# Nanobody edits against a T9SS C-terminal target domain

The target is a T9SS C-terminal target domain-containing protein from Ignavibacteria, possibly just one domain of it.

Target sequence: MDFDGSFKFSEAVEIEINVPIKFSLKQNYPNPFNPSTTIKFSIPIAEFVALKIYDVLGSEVATLVNEEKPAGFYEVKFDASNLVSGFYFYRLQTGSFVETKKMMLVK

Starting nanobody (VHH): EVQLVESGGGLVQAGGSLRLSCVASGIISDDLLMAWYRQPPGNERDWVATIYDSRTYYADSVKGRFTVSRDNAKNTLYLQMNSLEPEDTATYYCWDLFRNIWGQGTLVTVSS

Structure prediction before any mutation:
Amino acid sequence: MDFDGSFKFSEAVEIEINVPIKFSLKQNYPNPFNPSTTIKFSIPIAEFVALKIYDVLGSEVATLVNEEKPAGFYEVKFDASNLVSGFYFYRLQTGSFVETKKMMLVK
Amino acid sequence: EVQLVESGGGLVQAGGSLRLSCVASGIISDDLLMAWYRQPPGNERDWVATIYDSRTYYADSVKGRFTVSRDNAKNTLYLQMNSLEPEDTATYYCWDLFRNIWGQGTLVTVSS
């Protein structure tokens, strides 16, 4: 095939590694919302992840995530069709990280 | 790391009063949801009272008898317990929702 032994490329396989460098919890969007919103978070290592929703009494009204997750970026949709207007809190918790943010449901 | 330490528990006669304190090792503020829970002997932990943004909320069983309050300058949450009844006997726990931390509890025993 090649006369002079030149190096050739047959094809390029591009592997994109998109692993977060840190834990994060983003503000939900849209906010205020009705009746659905998206919560984004990231984890840099595989861990058990809990993402839970609380009302102003501190009562848990939903669990969106409660399982082991590999490192990655995540989006979770929350549907509050059965809840009343008001403030709600969402808390992301792992063995290594905890953060809580507020969101506003306006029906 | 923030820690919560409850105090003020003890033995009291029915009809008596106690004030529980929960001292935080870090800053607390009005926009932080904090709550009192209690665990009667051999039972699950039950919600008692919540304070958030100057608003207070109470379980039906304690309404009118218990008052939750907060002194942010002292990093302290309080539970004023009046007209105590034997069924109020429990270990009382302070909770910080945002950090998901609990105190170690303070025992309240109400004798008849």

Numbering runs sequentially along each chain and follows no antibody scheme. The structures and binding effects here may be plausible, but all are computed and none is measured.

The site combines strand residues of the target, including Y54, F89, R91, T100 and K102, with a loop running from D55 to G58. The starting binder meets it with all three CDRs and framework W47. Every edit is in the binder, and each variant is compared with the running best, initially the starting design.

## CDR2 and CDR3 around target F89

The interaction between the target and the Y52V variant is predicted to suffer badly. In the starting design, this CDR2 tyrosine lies against target V56 and F89 and hydrogen-bonds to K102. With valine, the binder finds no reliable placement. Valine is hydrophobic, but probably too short to replace the ring, and its side chain cannot form the hydrogen bond.

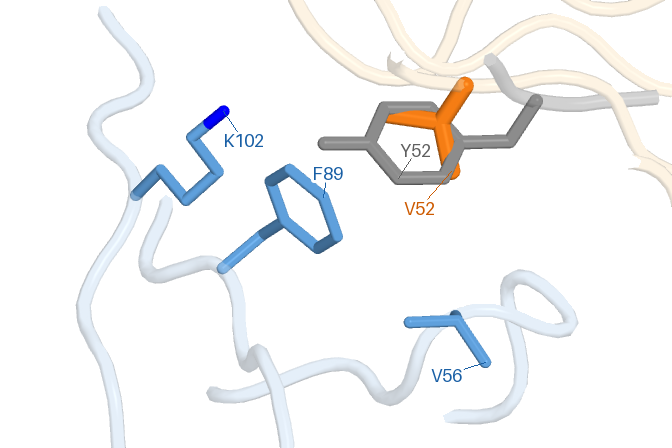
Y52V near target V56, F89 and K102, with the old side chain gray, the new one orange and target residues blue. The close-ups each come from a single predicted structure, whose polar contacts are dashed; only those that persist from model to model count as bonds in the text.

The L97F variant shows much poorer predicted binding. The CDR3 leucine touches target Y54 and F89, while its backbone hydrogen-bonds to R91. Phenylalanine leaves the complex without a dependable arrangement. An aromatic ring might seem suited to these aromatic neighbors, but it may be too bulky for the space.

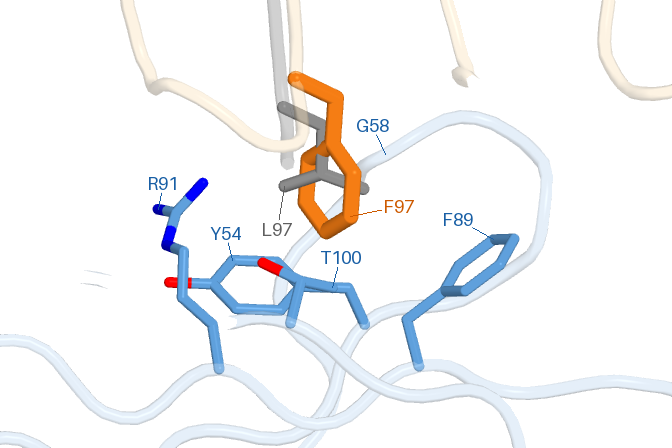
L97F with target Y54, G58, F89, R91 and T100.

Quick pass on W95N: it seems to hurt modelled binding severely. The CDR3 tryptophan covers target Y54 and G58, and the asparagine variant has no trustworthy binding position. Glycine has no side chain, so a broad ring can lie close to its backbone. A small polar amide likely leaves that surface uncovered.

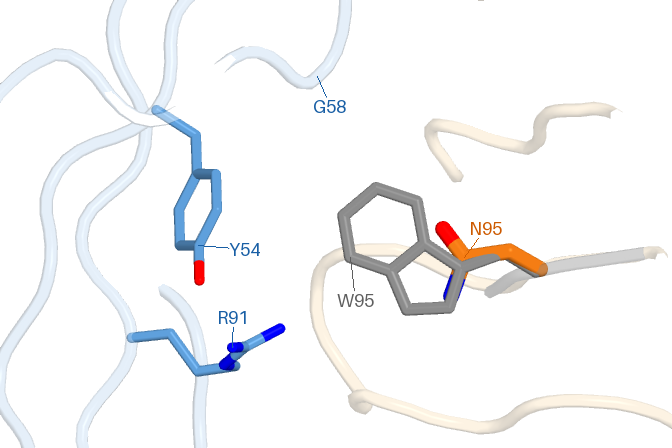
W95N overlaid beside target Y54, G58 and R91.

The interaction between the target and the L97V variant is predicted to benefit. Valine keeps the contact with target Y54 and picks up G58, giving up F89 and the backbone hydrogen bond to R91. The binder also shifts on the target. Its framework Y37 now hydrogen-bonds to the backbone of target L57, and its W47 reaches target V56. Binder T50 moves its hydrogen bond from the backbone of target L57 to that of V56, while binder L33 lets go of V56 and G58.

The shorter side chain may allow a better seating against the target loop, so the gain could come from the whole rearrangement. L97V is carried forward as the running best.

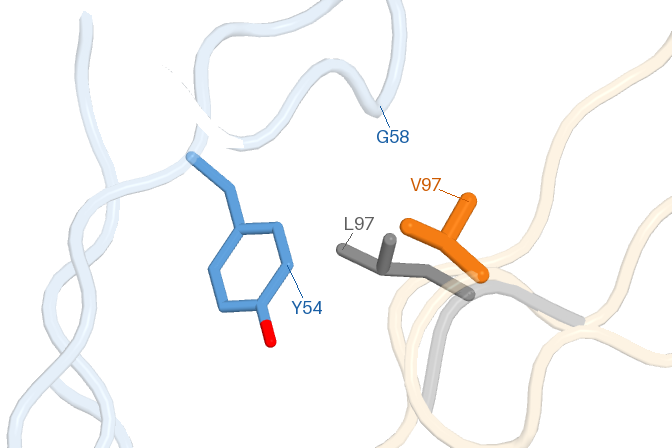
L97V, with the two binders superimposed, beside target Y54 and G58.

## The target's V56 patch and Y54 flank

The Y57R variant shows far weaker predicted binding. In the shifted arrangement, this CDR2 tyrosine rests on target V56, F87 and F89. Arginine yields no convincing complex. It brings a flexible, positively charged side chain to a nonpolar patch, which is probably a poor substitute for a flat ring.

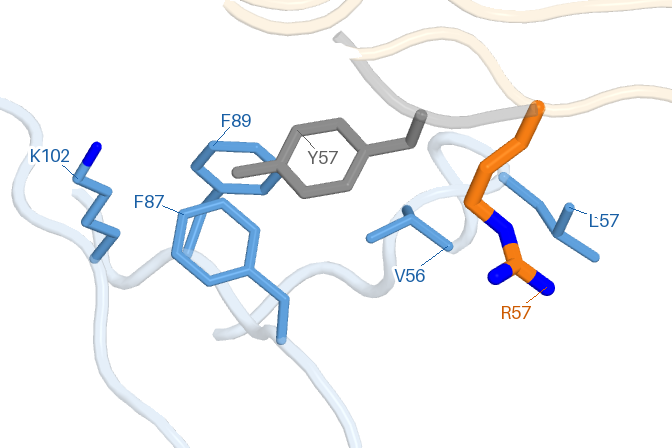
Y57R with target V56, L57, F87, F89 and K102.

Quick pass on F98Y: it looks very harmful to computed binding. The CDR3 phenylalanine sits against target Y54, R91 and T100. Tyrosine adds only a hydroxyl, yet the binder's position becomes uncertain. The ring tip may lack room, or the hydroxyl may lose water without finding a partner; the contacts do not settle which.

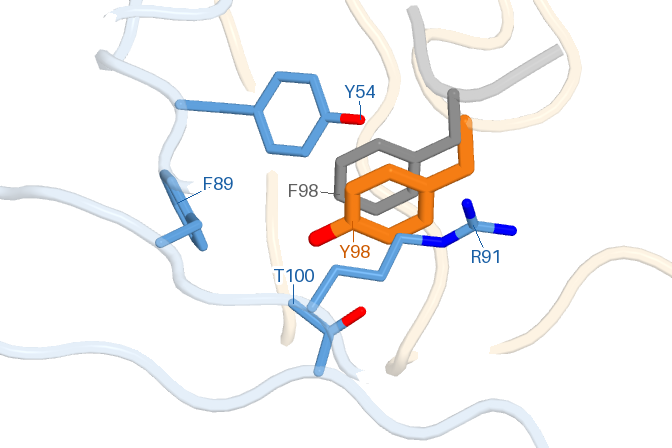
F98Y with target Y54, F89, R91 and T100.

The interaction between the target and the V97I variant is expected to suffer. Isoleucine touches target Y54 and G58 just as valine does, so the contacts do not explain the drop. Since leucine and phenylalanine also fare worse than valine here, a tight limit on size is a reasonable inference. Valine stays.

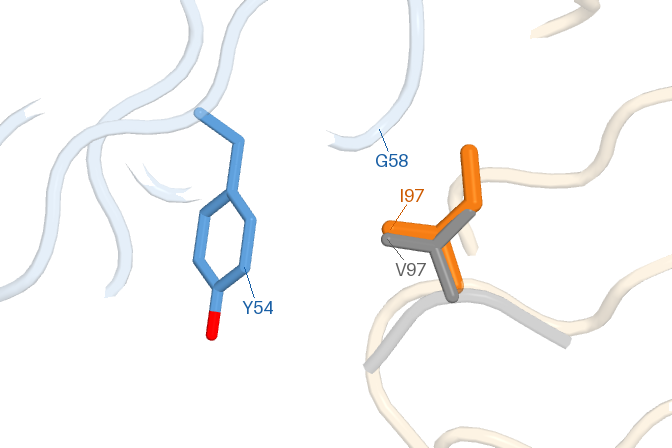
V97I beside target Y54 and G58.

## CDR1 and CDR2 between the target's loop and strands

The T50H variant shows much poorer modelled binding. This CDR2 threonine both touches target V56 and hydrogen-bonds to its backbone. With histidine, no stable placement emerges. Histidine can form hydrogen bonds too, but its larger ring probably cannot do so from such close quarters.

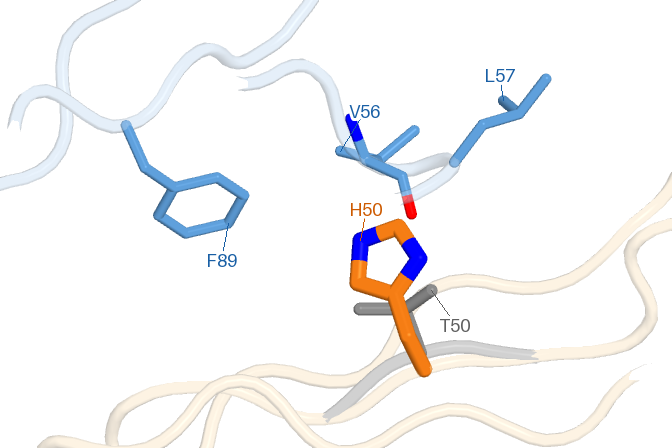
T50H overlaid beside target V56, L57 and F89.

Quick pass on Y52N: predicted binding seems to fall sharply. Binder Y52 now lies on target F89 and T100 and hydrogen-bonds to the T100 backbone. Asparagine keeps only the F89 contact. Elsewhere, binder D31 gains a contact with target V98, while binder V97 loses target Y54. The amide is apparently too short to span F89 and T100 as tyrosine does.

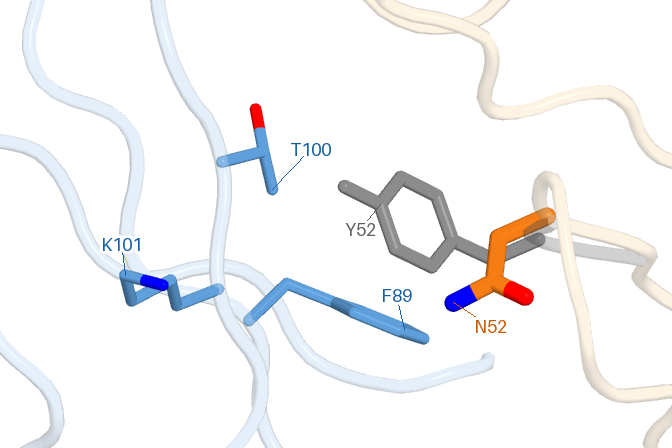
Y52N with target F89, T100 and K101.

The interaction between the target and the L33F variant is predicted to suffer heavily. The CDR1 leucine contacts target F89, and replacing it leaves no credible docking. Phenylalanine preserves the nonpolar character, so shape is the likelier problem: a rigid ring may crowd F89 or the binder side chains gathered around it.

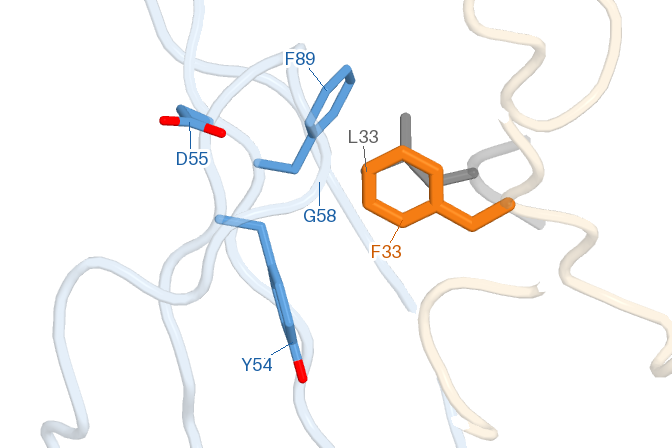
L33F with target Y54, D55, G58 and F89.

The T50E variant shows greatly reduced predicted binding. Threonine's contact and hydrogen bond with target V56 give way to an ill-defined complex. Glutamate is longer, puts a charge beside a hydrophobic loop and cannot normally donate a hydrogen bond. Taken with histidine, this suggests that the position needs a compact, neutral side chain.

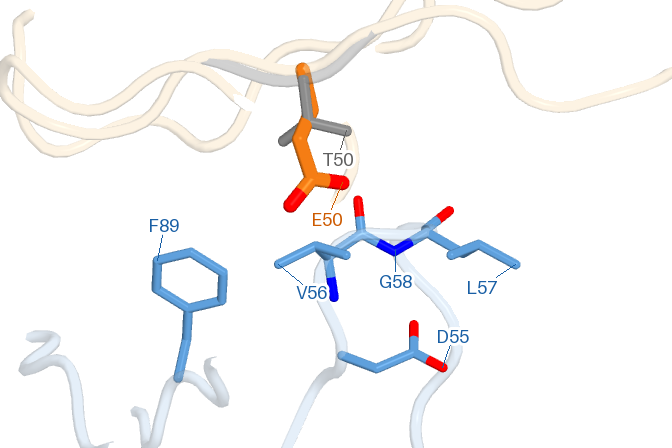
T50E overlaid beside target D55, V56, L57, G58 and F89.

Quick pass on Y52E: it seems to hurt computed binding badly. The tyrosine that links target F89 to T100 is gone, and the binder cannot be placed with any certainty. Any attraction to the nearby target lysines appears insufficient. Nonpolar, polar and charged replacements all fall far short here, which points to tyrosine's combination of ring, reach and hydroxyl.

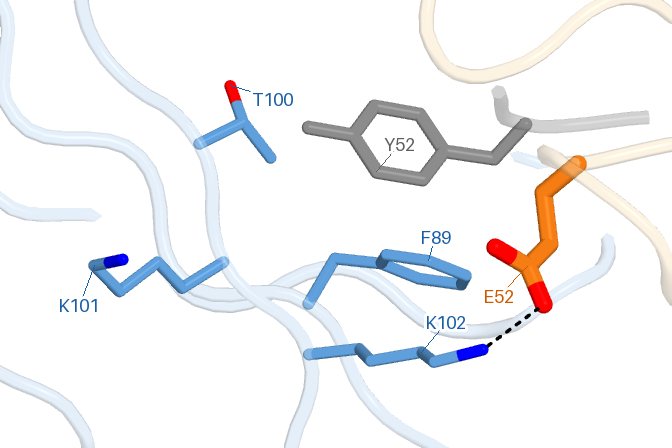
Y52E with target F89, T100, K101 and K102.

## Binder positions 57 and 98

The interaction between the target and the Y57F variant is predicted to improve. Phenylalanine meets the same target residues as tyrosine, V56, F87 and F89, so the contacts alone do not account for the gain. The tyrosine has no hydrogen bond to the target, and removing its hydroxyl may make the ring easier to bury on this nonpolar patch. Y57F joins L97V in the running best.

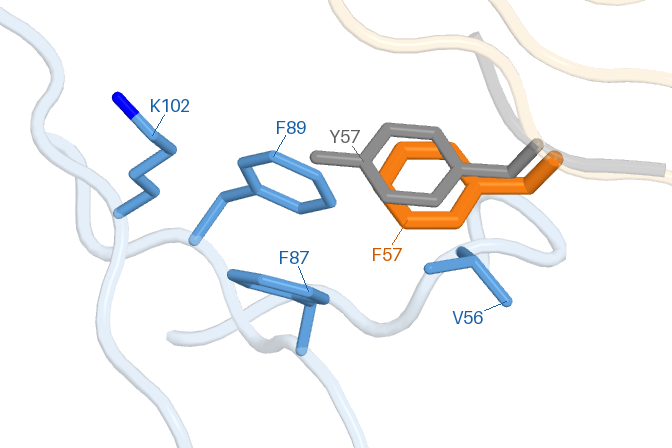
Y57F with target V56, F87, F89 and K102.

The F98H variant shows far poorer expected binding. Phenylalanine's fit against target Y54, R91 and T100 is replaced by an unresolved arrangement. Histidine retains a flat ring, but a smaller and more polar one, which probably matches this surface less well.

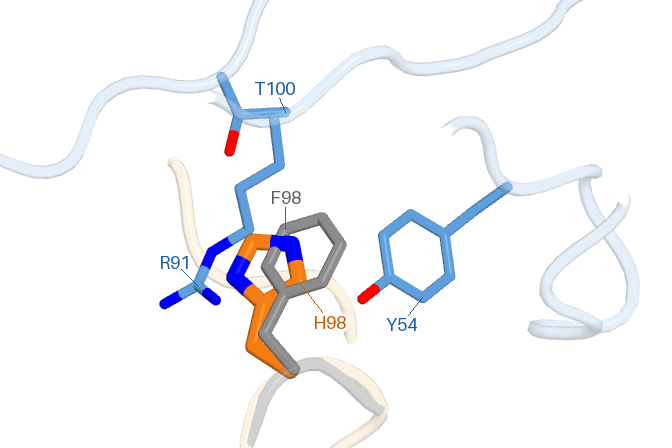
F98H overlaid beside target Y54, R91 and T100.

Quick pass on F98V: it appears to damage predicted binding severely. Again the binder has no dependable position. Valine is nonpolar but likely cannot stretch across target Y54, R91 and T100. The small side chain that suits binder position 97 does not suit its neighbor.

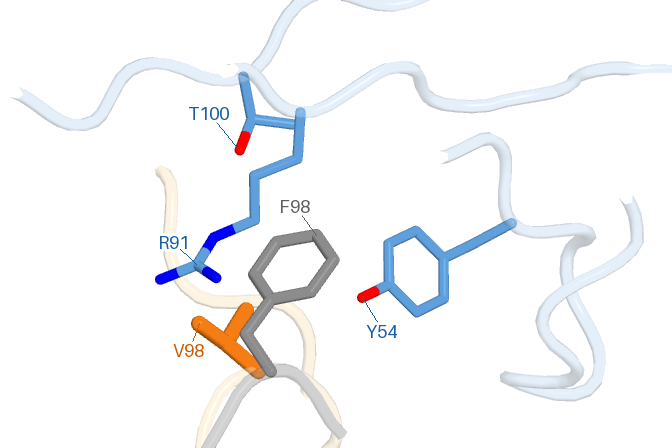
F98V overlaid beside target Y54, R91 and T100.

The interaction between the target and the F57M variant is predicted to weaken greatly. The binder's ring on target V56, F87 and F89 becomes a flexible chain, and no reliable complex results. Methionine is hydrophobic, so that property alone seems insufficient. With the arginine result, this suggests that the patch prefers an aromatic face.

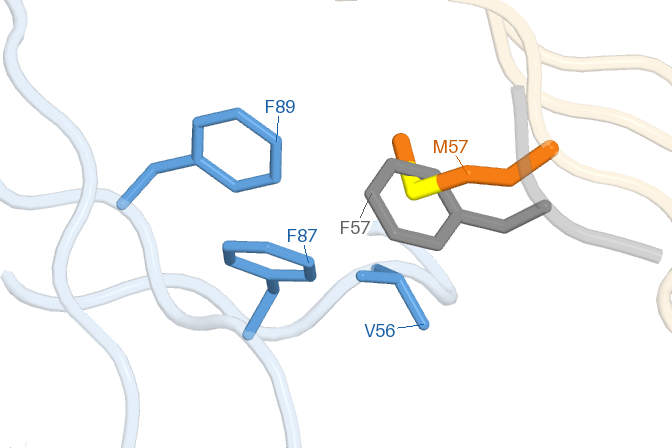
F57M with target V56, F87 and F89.

The F98P variant shows much worse modelled binding. Proline removes the aromatic ring that meets target Y54, R91 and T100, and the binder's placement is left in doubt. It also restricts the backbone and may distort CDR3, though the other substitutions here suggest that losing phenylalanine's fit could be enough.

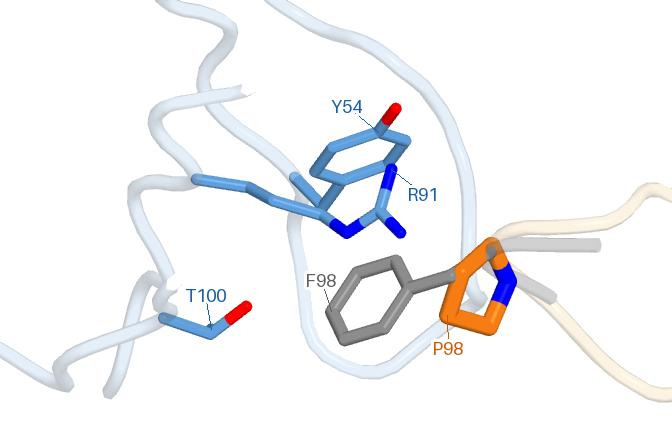
F98P overlaid beside target Y54, R91 and T100.

## The resulting interface

The best design overall is Y57F+L97V. Its predicted binding is far better than that of the start, and its interface is modelled with confidence.

Final sequence: EVQLVESGGGLVQAGGSLRLSCVASGIISDDLLMAWYRQPPGNERDWVATIYDSRTFYADSVKGRFTVSRDNAKNTLYLQMNSLEPEDTATYYCWDVFRNIWGQGTLVTVSS

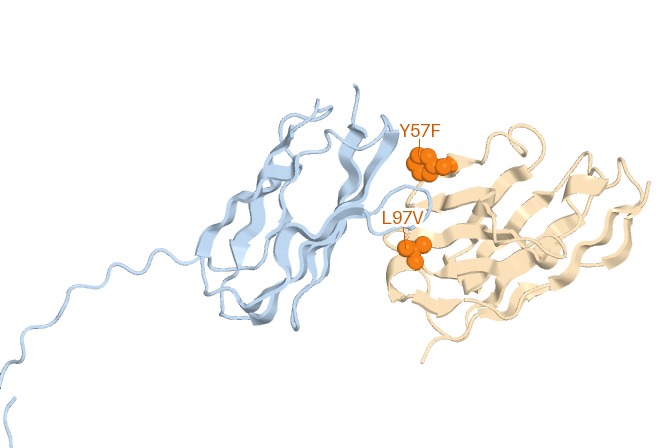
The whole final complex, with the target pale blue, the binder pale orange and the side chains that differ from the start as orange spheres.

The predictions favor a closely fitted, largely nonpolar binder surface. In CDR2, they favor phenylalanine at 57 over target V56, F87 and F89, and tyrosine at 52 to cover F89 and hydrogen-bond to the T100 backbone. In CDR3, they favor a small valine at 97 against target Y54 and G58, tryptophan at 95 over G58, and phenylalanine at 98 against Y54, R91 and T100. Binder L33 adds to the cover of target F89.

The target loop is held through its backbone, with binder T50 hydrogen-bonding to V56 and binder Y37 to L57, while binder W47 lies against both residues. Binder R55 touches target F87 and K102, but it places like charges close together. No variant tests Y37, W47 or R55.

The predictions argue against extra bulk at binder positions 33, 50 and 97, against charge at 50, 52 and 57, and against giving up the rings at 52, 57, 95 and 98. They favor a ring hydroxyl at 52, where it has a partner on the target, and plain phenylalanine at 57 and 98.